# Mutational analysis of an antibody Fv designed against a Mycolicibacterium AMIN-like protein

A lone tryptophan marks the site considered here on the AMIN-like domain-containing protein from Mycolicibacterium. The site combines strands bearing aliphatic and polar side chains with loops rich in small residues. The binder is an antibody Fv. All structures are computed, and each mutation's effect is inferred from the modelled interface rather than measured.

Target sequence: MAVARQGDHDSAVLTFTGTAVPGWTAQYVTTPLQNGTGQVLALPGQSVLEVLVLETPSPFSSPAGYTGPPVVFDQATPQINTVQFSAQGAGITQVFVTVNGNQPAFDVTALTNPTRIVIDVAD

Starting Fv: VH: EVQLQQSGPGLVKPSQTLSLTCAISGDSITTFYAAWNWIRQSPSRGLEWLGRTLYLYKWFNDYAVSVKSRITINPDTSKNQFSLQLNSVTPEDTAVYYCARENLIQSDDSDRIELDVWGQGTMVTVSS VL: QAVVTQPASVSGSPGQSITISCTGTSSDVRGFDYVSWYQQHPGKAPKLIIYEVSKRPSGISYRFSGSKSGNTASLTISGLQAEDEANYYCSSYAGGISFGGGTKVTVL

Co-folded model of the target and the binder:
Amino acid sequence: MAVARQGDHDSAVLTFTGTAVPGWTAQYVTTPLQNGTGQVLALPGQSVLEVLVLETPSPFSSPAGYTGPPVVFDQATPQINTVQFSAQGAGITQVFVTVNGNQPAFDVTALTNPTRIVIDVAD
Amino acid sequence: EVQLQQSGPGLVKPSQTLSLTCAISGDSITTFYAAWNWIRQSPSRGLEWLGRTLYLYKWFNDYAVSVKSRITINPDTSKNQFSLQLNSVTPEDTAVYYCARENLIQSDDSDRIELDVWGQGTMVTVSS
Amino acid sequence: QAVVTQPASVSGSPGQSITISCTGTSSDVRGFDYVSWYQQHPGKAPKLIIYEVSKRPSGISYRFSGSKSGNTASLTISGLQAEDEANYYCSSYAGGISFGGGTKVTVL
Repeated sequence: MAVARQGDHDSAVLTFTGTAVPGWTAQYVTTPLQNGTGQVLALPGQSVLEVLVLETPSPFSSPAGYTGPPVVFDQATPQINTVQFSAQGAGITQVFVTVNGNQPAFDVTALTNPTRIVIDVAD
Repeated sequence: EVQLQQSGPGLVKPSQTLSLTCAISGDSITTFYAAWNWIRQSPSRGLEWLGRTLYLYKWFNDYAVSVKSRITINPDTSKNQFSLQLNSVTPEDTAVYYCARENLIQSDDSDRIELDVWGQGTMVTVSS
Repeated sequence: QAVVTQPASVSGSPGQSITISCTGTSSDVRGFDYVSWYQQHPGKAPKLIIYEVSKRPSGISYRFSGSKSGNTASLTISGLQAEDEANYYCSSYAGGISFGGGTKVTVL
């Protein structure tokens, strides 16, 4: 997971193994729940974007889990506060993007080589 | 109690489209982290997963590679049912077809439970 | 393309224990954390008897147990009874749900 300022917006990048583009959904949520435990998470920022990634082609056989830092941030991103790994299981990866503003516009792009989900948040 | 009731014709001619329907009672097709599957069984290939549809804020479909070019699974939220369409059938598509519910991990102490409720099965013969 | 393999048949006498194996063809054994087992009597739909390797759904006899070691999952039926005569299928996740070829259990 990485976060950076991209001139006129902030970006969060989720990088996956494999070559196929996963299914995904992203939505603002009022009550962030961790998958598997049902624990309500106390997250920073005014808004929380839940990102669910369905790892259809490869990860059915790979429950290895994410091994990087559970929380990443960048001092130069005025809108994205943190990118937080929450849970992975049953072919679903749950990530929260915490946002300082009140539900600013966002856009999600799937890229290849390597496989990535890019979340762009407007300021 | 969750129940799955299948319907559809048992005879289909080669090159036509096989169409089956699975009606859900005791659960909702939009239940989060539930997936709705089609499986078939033949003497030559045994049990074969065909695909699934699931609702997580929007609809997702996963299809087995062997049938991906010919298969469509459609949810119908108004009727609380989902369908299978398999195009361009051949005699090799002759099988008993099942629908089944799968529970994915969501929250609490919930476990992932594969294919815990099955429909009654529909024998489909592909023949002239 | 079978991702998992099972023996074609296993037999036992009433009261004995039998074990059915389900072996993955991949060296990646982590996919075997989600193995399920299904029992199917003739003319009936398959019935889930074991999920997540070793867990039993409500209403399934404790005589059915599951385990794994490496890329091999096992279903053990203890106290074999006539009604256990059926086909048994394992499943795993590998590019979707993959079923084994099935094992016919015969009670002698």

Numbering is sequential along each chain and follows no antibody scheme. Binder residues carry the prefix VH or VL, and unprefixed residues belong to the target. Each mutant is built on the best design so far, the incumbent, and compared with it.

## 1. VH K58L/VL D28G

Predicted affinity after VH K58L/VL D28G stands far below that of the starting Fv. In CDR-H2, VH K58 hydrogen-bonds to the W24 backbone and rests against T25, whereas VL D28 makes no steady contact. The mutant cannot be placed reliably. Leucine's inability to form that bond is a plausible cause, although the two mutations are not separated.

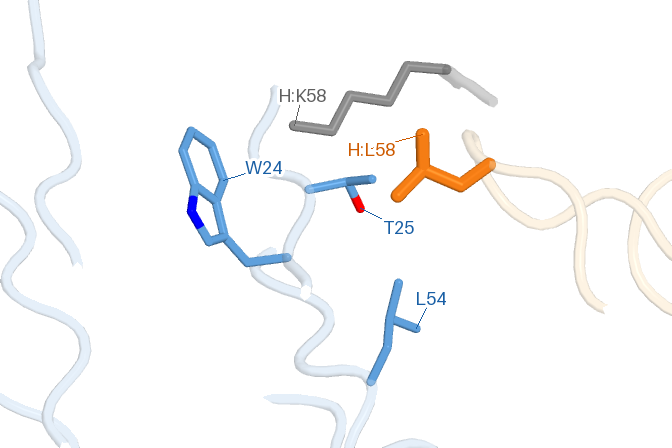
VH K58L near W24, T25 and L54, with the old side chain gray, the new one orange and target residues blue. Here and below, any dashes link polar atoms that lie close in one sampled model; the text follows the consensus of the predictions, so the two can differ.

## 2. VH S107D

Relative to the incumbent, computed affinity following VH S107D decreases. VH S107, in CDR-H3, only grazes G36, T37 and G38, and the mutant's binding mode is uncertain. A carboxylate may be poorly accommodated beside this uncharged stretch.

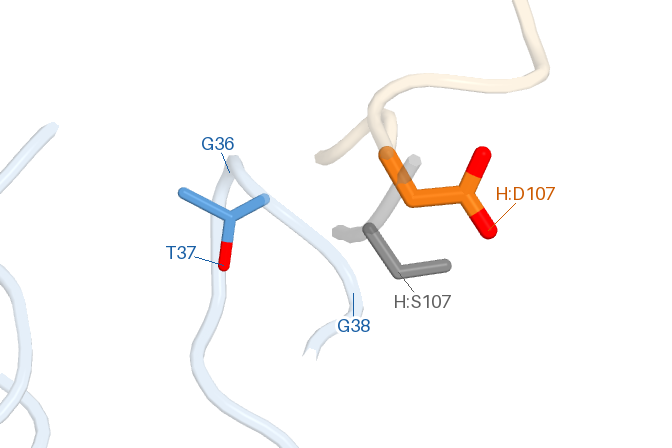
VH S107D beside target G36, T37 and T37's neighbour G38.

## 3. VH L104V

In the prediction, VH L104V looks like a step backward. The leucine lies against A90, while the valine mutant has no well-defined placement. The shorter, β-branched side chain may reach the alanine less easily.

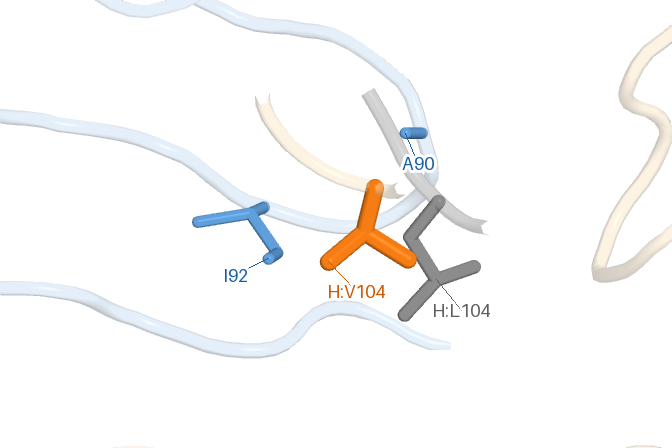
VH L104V with target A90 and I92.

## 4. VH Y33R

The Fv bearing VH Y33R is predicted to bind far more weakly than the incumbent. This CDR-H1 tyrosine hydrogen-bonds to N35 and contacts both N35 and I92. No dependable complex emerges with arginine, whose flexible, charged side chain is probably a poor replacement for a ring beside nonpolar I92.

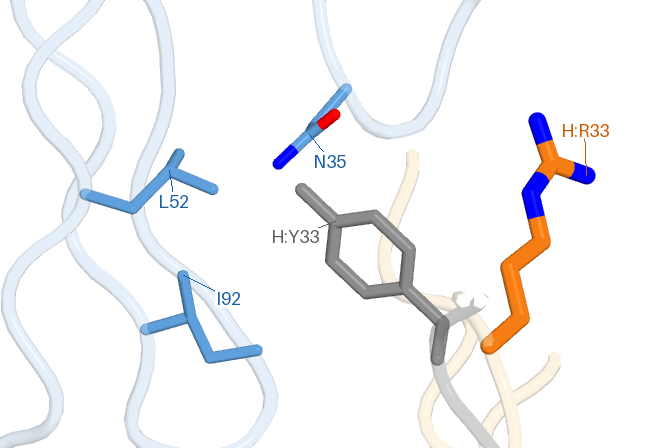
VH Y33R, overlaid on the earlier pose, with target N35, L52 and I92.

## 5. VH Y57M

The VH Y57M variant loses much of its predicted affinity. VH Y57 lies across Q27 and L52 and hydrogen-bonds to E50. The mutant's orientation is unresolved, but methionine lacks both the flat ring and the hydroxyl donor, and either could matter.

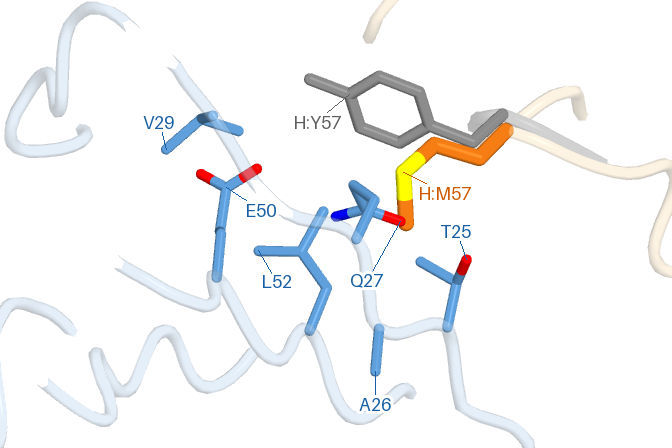
VH Y57M, overlaid on the earlier pose, with target Q27, E50 and L52.

## 6. VH Q106F

With VH Q106F applied, binding is expected to be enhanced. The glutamine contributes only a main-chain hydrogen bond with G36, whereas phenylalanine nestles against N35, A87, Q88, G89 and I92. Elsewhere, VH Y57 gains packing with E50, and VH I113 replaces VH R112 against A90. The VH Y33 hydrogen bond to N35 and the VL Y93 contact with F60 disappear.

Burial of the ring between two target segments plausibly outweighs these losses. This mutant becomes the incumbent.

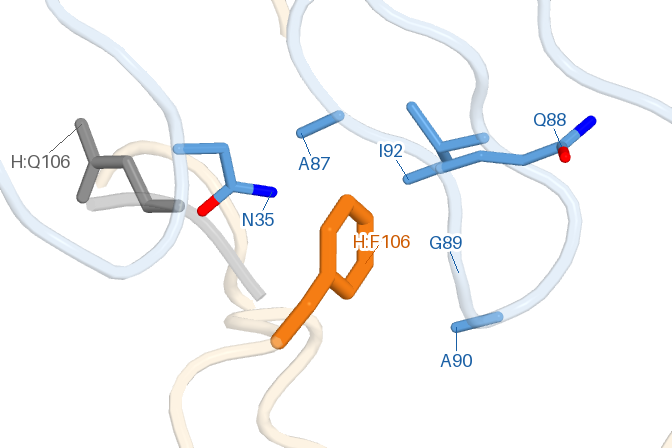
VH Q106F, with the old binder overlaid on the new pose, among target N35, A87, Q88, G89 and I92.

## 7. VH S107D/D111F

Modelled affinity after VH S107D/D111F falls far below the incumbent's. Beforehand, VH S107 touches G36 and VH D111 has no stable partner; afterwards, no trustworthy arrangement is found. VH S107D is already unfavorable in the starting Fv, and the bulky phenylalanine may add to the penalty.

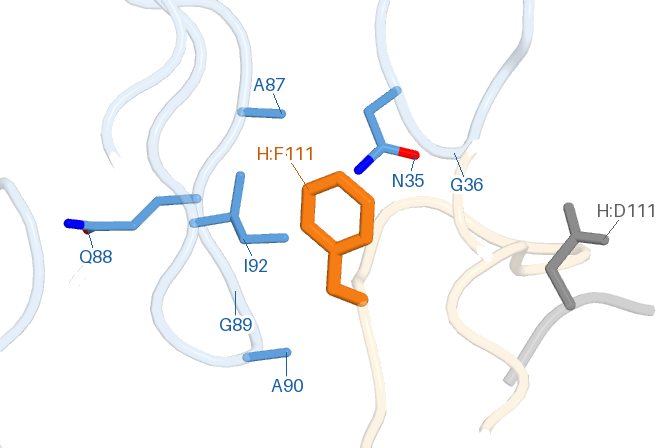
VH D111F, overlaid on the earlier pose, near target Q88, G89 and A90.

## 8. VH Y33S

Following VH Y33S, predicted affinity decreases sharply. The incumbent's tyrosine still contacts N35 and I92, and the serine mutant cannot be positioned with confidence. Since the hydrogen bond to N35 is already absent, this result and that of VH Y33R suggest that the ring's packing is what matters.

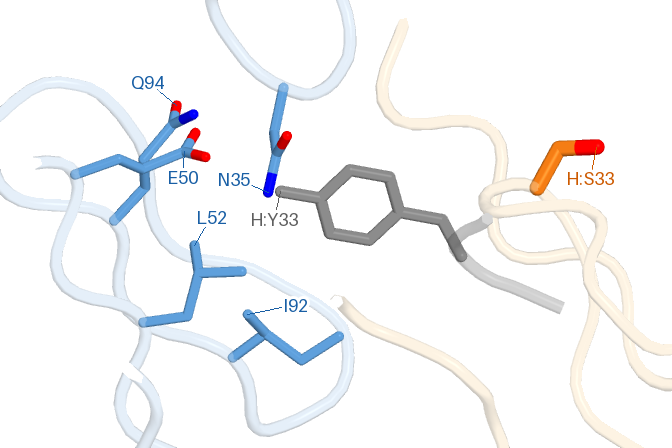
VH Y33S with target N35, L52 and I92.

## 9. VH L104M/D111F

As modelled, VH L104M/D111F looks like a large setback. In the incumbent, VH L104 contacts A90 and I92 and hydrogen-bonds through its backbone to N35, while VH D111 has no persistent contact. The mutant's interface is indeterminate. Both mutants carrying VH D111F fare badly, which casts suspicion on that mutation.

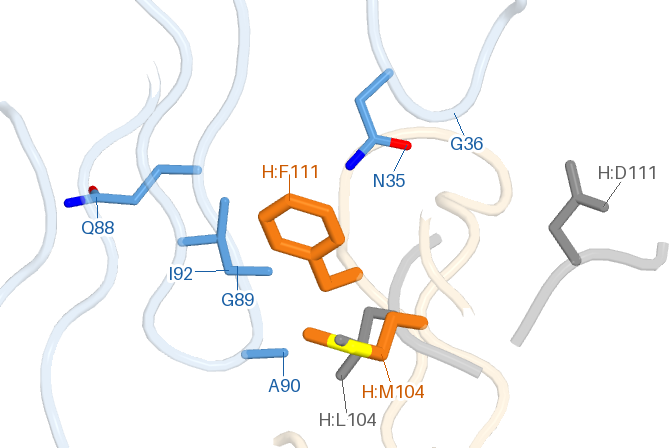
VH L104M/D111F, overlaid on the earlier pose, with target N35, G89, A90 and I92.

## 10. VH L104M

The Fv bearing VH L104M alone is predicted to bind less well than the incumbent. Methionine preserves the A90 and I92 contacts, but the backbone bond to N35 is lost. VH D111 newly touches G89 and bonds to the A90 backbone, apparently without compensating. The loss is smaller than in mutant 9, implying that VH D111F carries its own cost there.

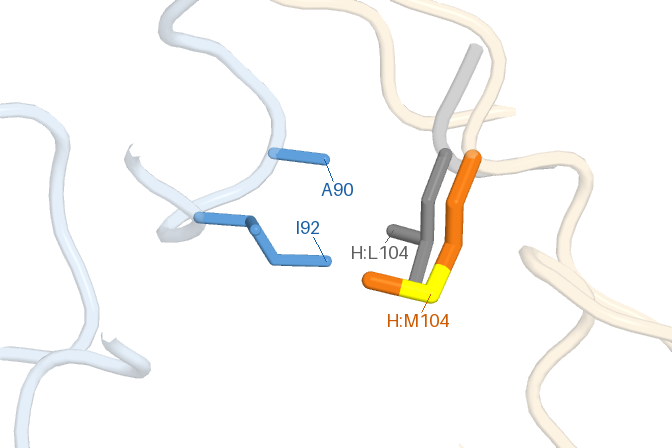
VH L104M against target A90 and I92.

## 11. VH L104M/I113A

The VH L104M/I113A variant loses computed affinity. VH M104 retains only the I92 contact, and shortening VH I113 removes its contact with A90. Neither position now covers that alanine, although VH L104M alone also gives a loss, so the truncation's share is unclear.

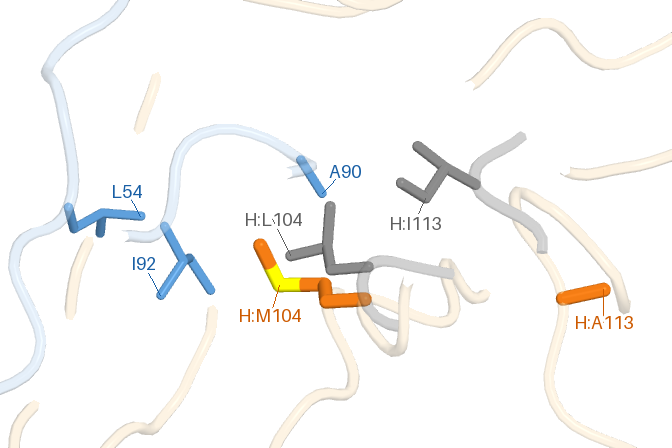
VH L104M/I113A with target L54, A90 and I92.

## 12. VH E102L/L104M

With VH E102L/L104M applied, predicted binding is greatly enhanced. Neither glutamate nor leucine at VH position 102 contacts the target steadily, and VH M104 again keeps A90 and I92 while losing the bond to N35. The Fv shifts, however. VH R52 now bonds to the E55 backbone, VH F106 reaches G36, and VH D108 forms a main-chain hydrogen bond with G36. Packing is lost between VH Y33 and N35, VH L56 and L54, and VH Y57 and E50.

Comparison with mutant 10 attributes the gain to VH E102L, at least alongside methionine. Direct contacts do not explain it; removing the charge may let CDR-H3 settle differently. Both mutations are carried forward in the new incumbent.

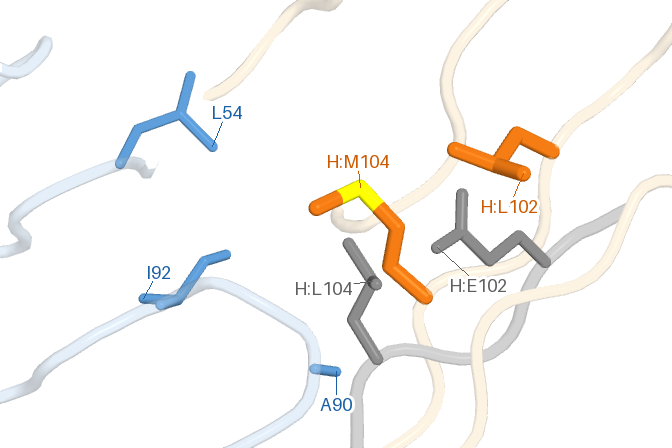
VH E102L/L104M with target L54, A90 and I92.

## 13. VH I105Y/VL G96S

Expected affinity after VH I105Y/VL G96S is about level with the incumbent's. Either residue at VH position 105 merely brushes A90, while serine at VL position 96 firms up a marginal contact with P57. The added contact brings no evident net benefit, and the incumbent is retained.

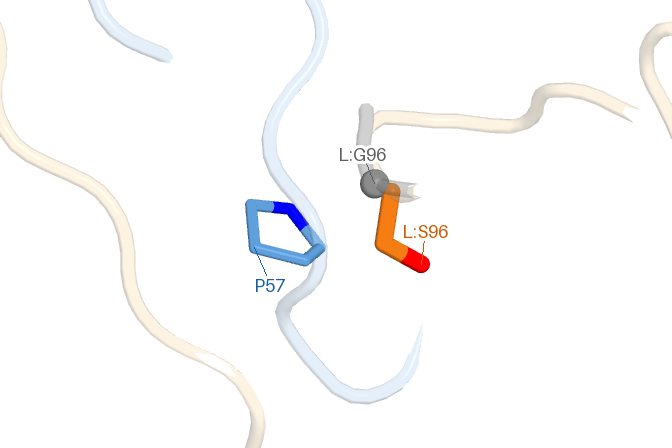
VL G96S beside target P57.

## 14. VH D108Y/VL R30L

Following VH D108Y/VL R30L, computed affinity decreases steeply. VH Y108 preserves the main-chain bond with G36. VL R30, however, bonds to the P57 backbone and lies against P57 and F60, whereas leucine only skims P63. The VH W49 contact with P57 and the VH R52 bond to E55 also vanish, although VH L56 regains L54. Loss of the arginine is the likelier cause, but neither mutation is tested alone.

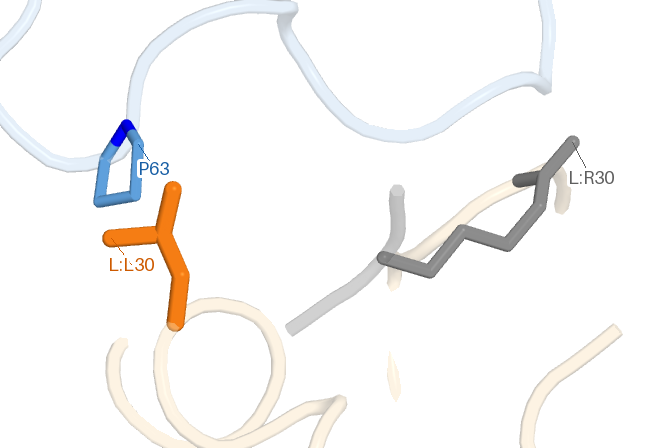
VL R30L, with the old binder overlaid on the new pose, near target P63.

## Final design and preferences of the site

The best design is mutant 12, which carries VH E102L/L104M/Q106F. Its interface is modelled with confidence, and its predicted binding far exceeds that of the starting Fv.

Final Fv: VH: EVQLQQSGPGLVKPSQTLSLTCAISGDSITTFYAAWNWIRQSPSRGLEWLGRTLYLYKWFNDYAVSVKSRITINPDTSKNQFSLQLNSVTPEDTAVYYCARLNMIFSDDSDRIELDVWGQGTMVTVSS VL: QAVVTQPASVSGSPGQSITISCTGTSSDVRGFDYVSWYQQHPGKAPKLIIYEVSKRPSGISYRFSGSKSGNTASLTISGLQAEDEANYYCSSYAGGISFGGGTKVTVL

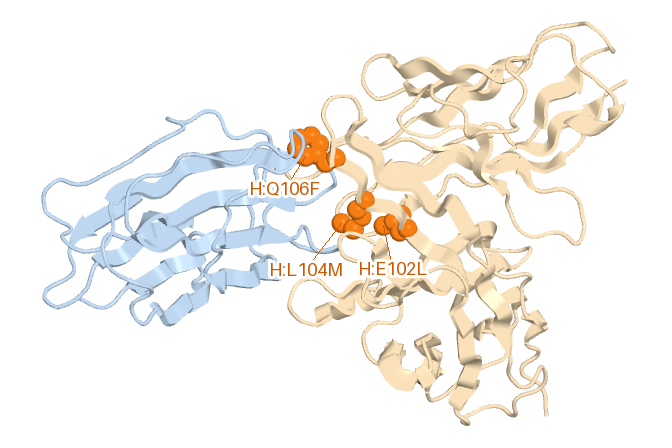
The final complex, with the target pale blue, the binder pale orange and the VH E102L/L104M/Q106F side chains as orange spheres.

Along the strands, the predictions favor tyrosines at VH 33, against I92, and at VH 57, across Q27 and L52 with a bond to E50. They probably also favor a donor such as VH K58 for the W24 backbone. VH L54 and VH F60 cover target L54 but remain untested.

In CDR-H3, they favor phenylalanine at VH 106, between N35 and G89, and leucine over glutamate at VH 102. A90 and I92 suit a long nonpolar residue at VH 104, although methionine is favored only in combination with VH E102L. The loop backbone at E55 and P57 appears to suit donors such as VH R52 and VL R30.

The predictions argue against replacing either tyrosine, shortening VH 104 to valine, or introducing aspartate at VH 107 or phenylalanine at VH 111. Less certainly, they disfavor exchanging the backbone-binding VH K58 or VL R30 for leucine.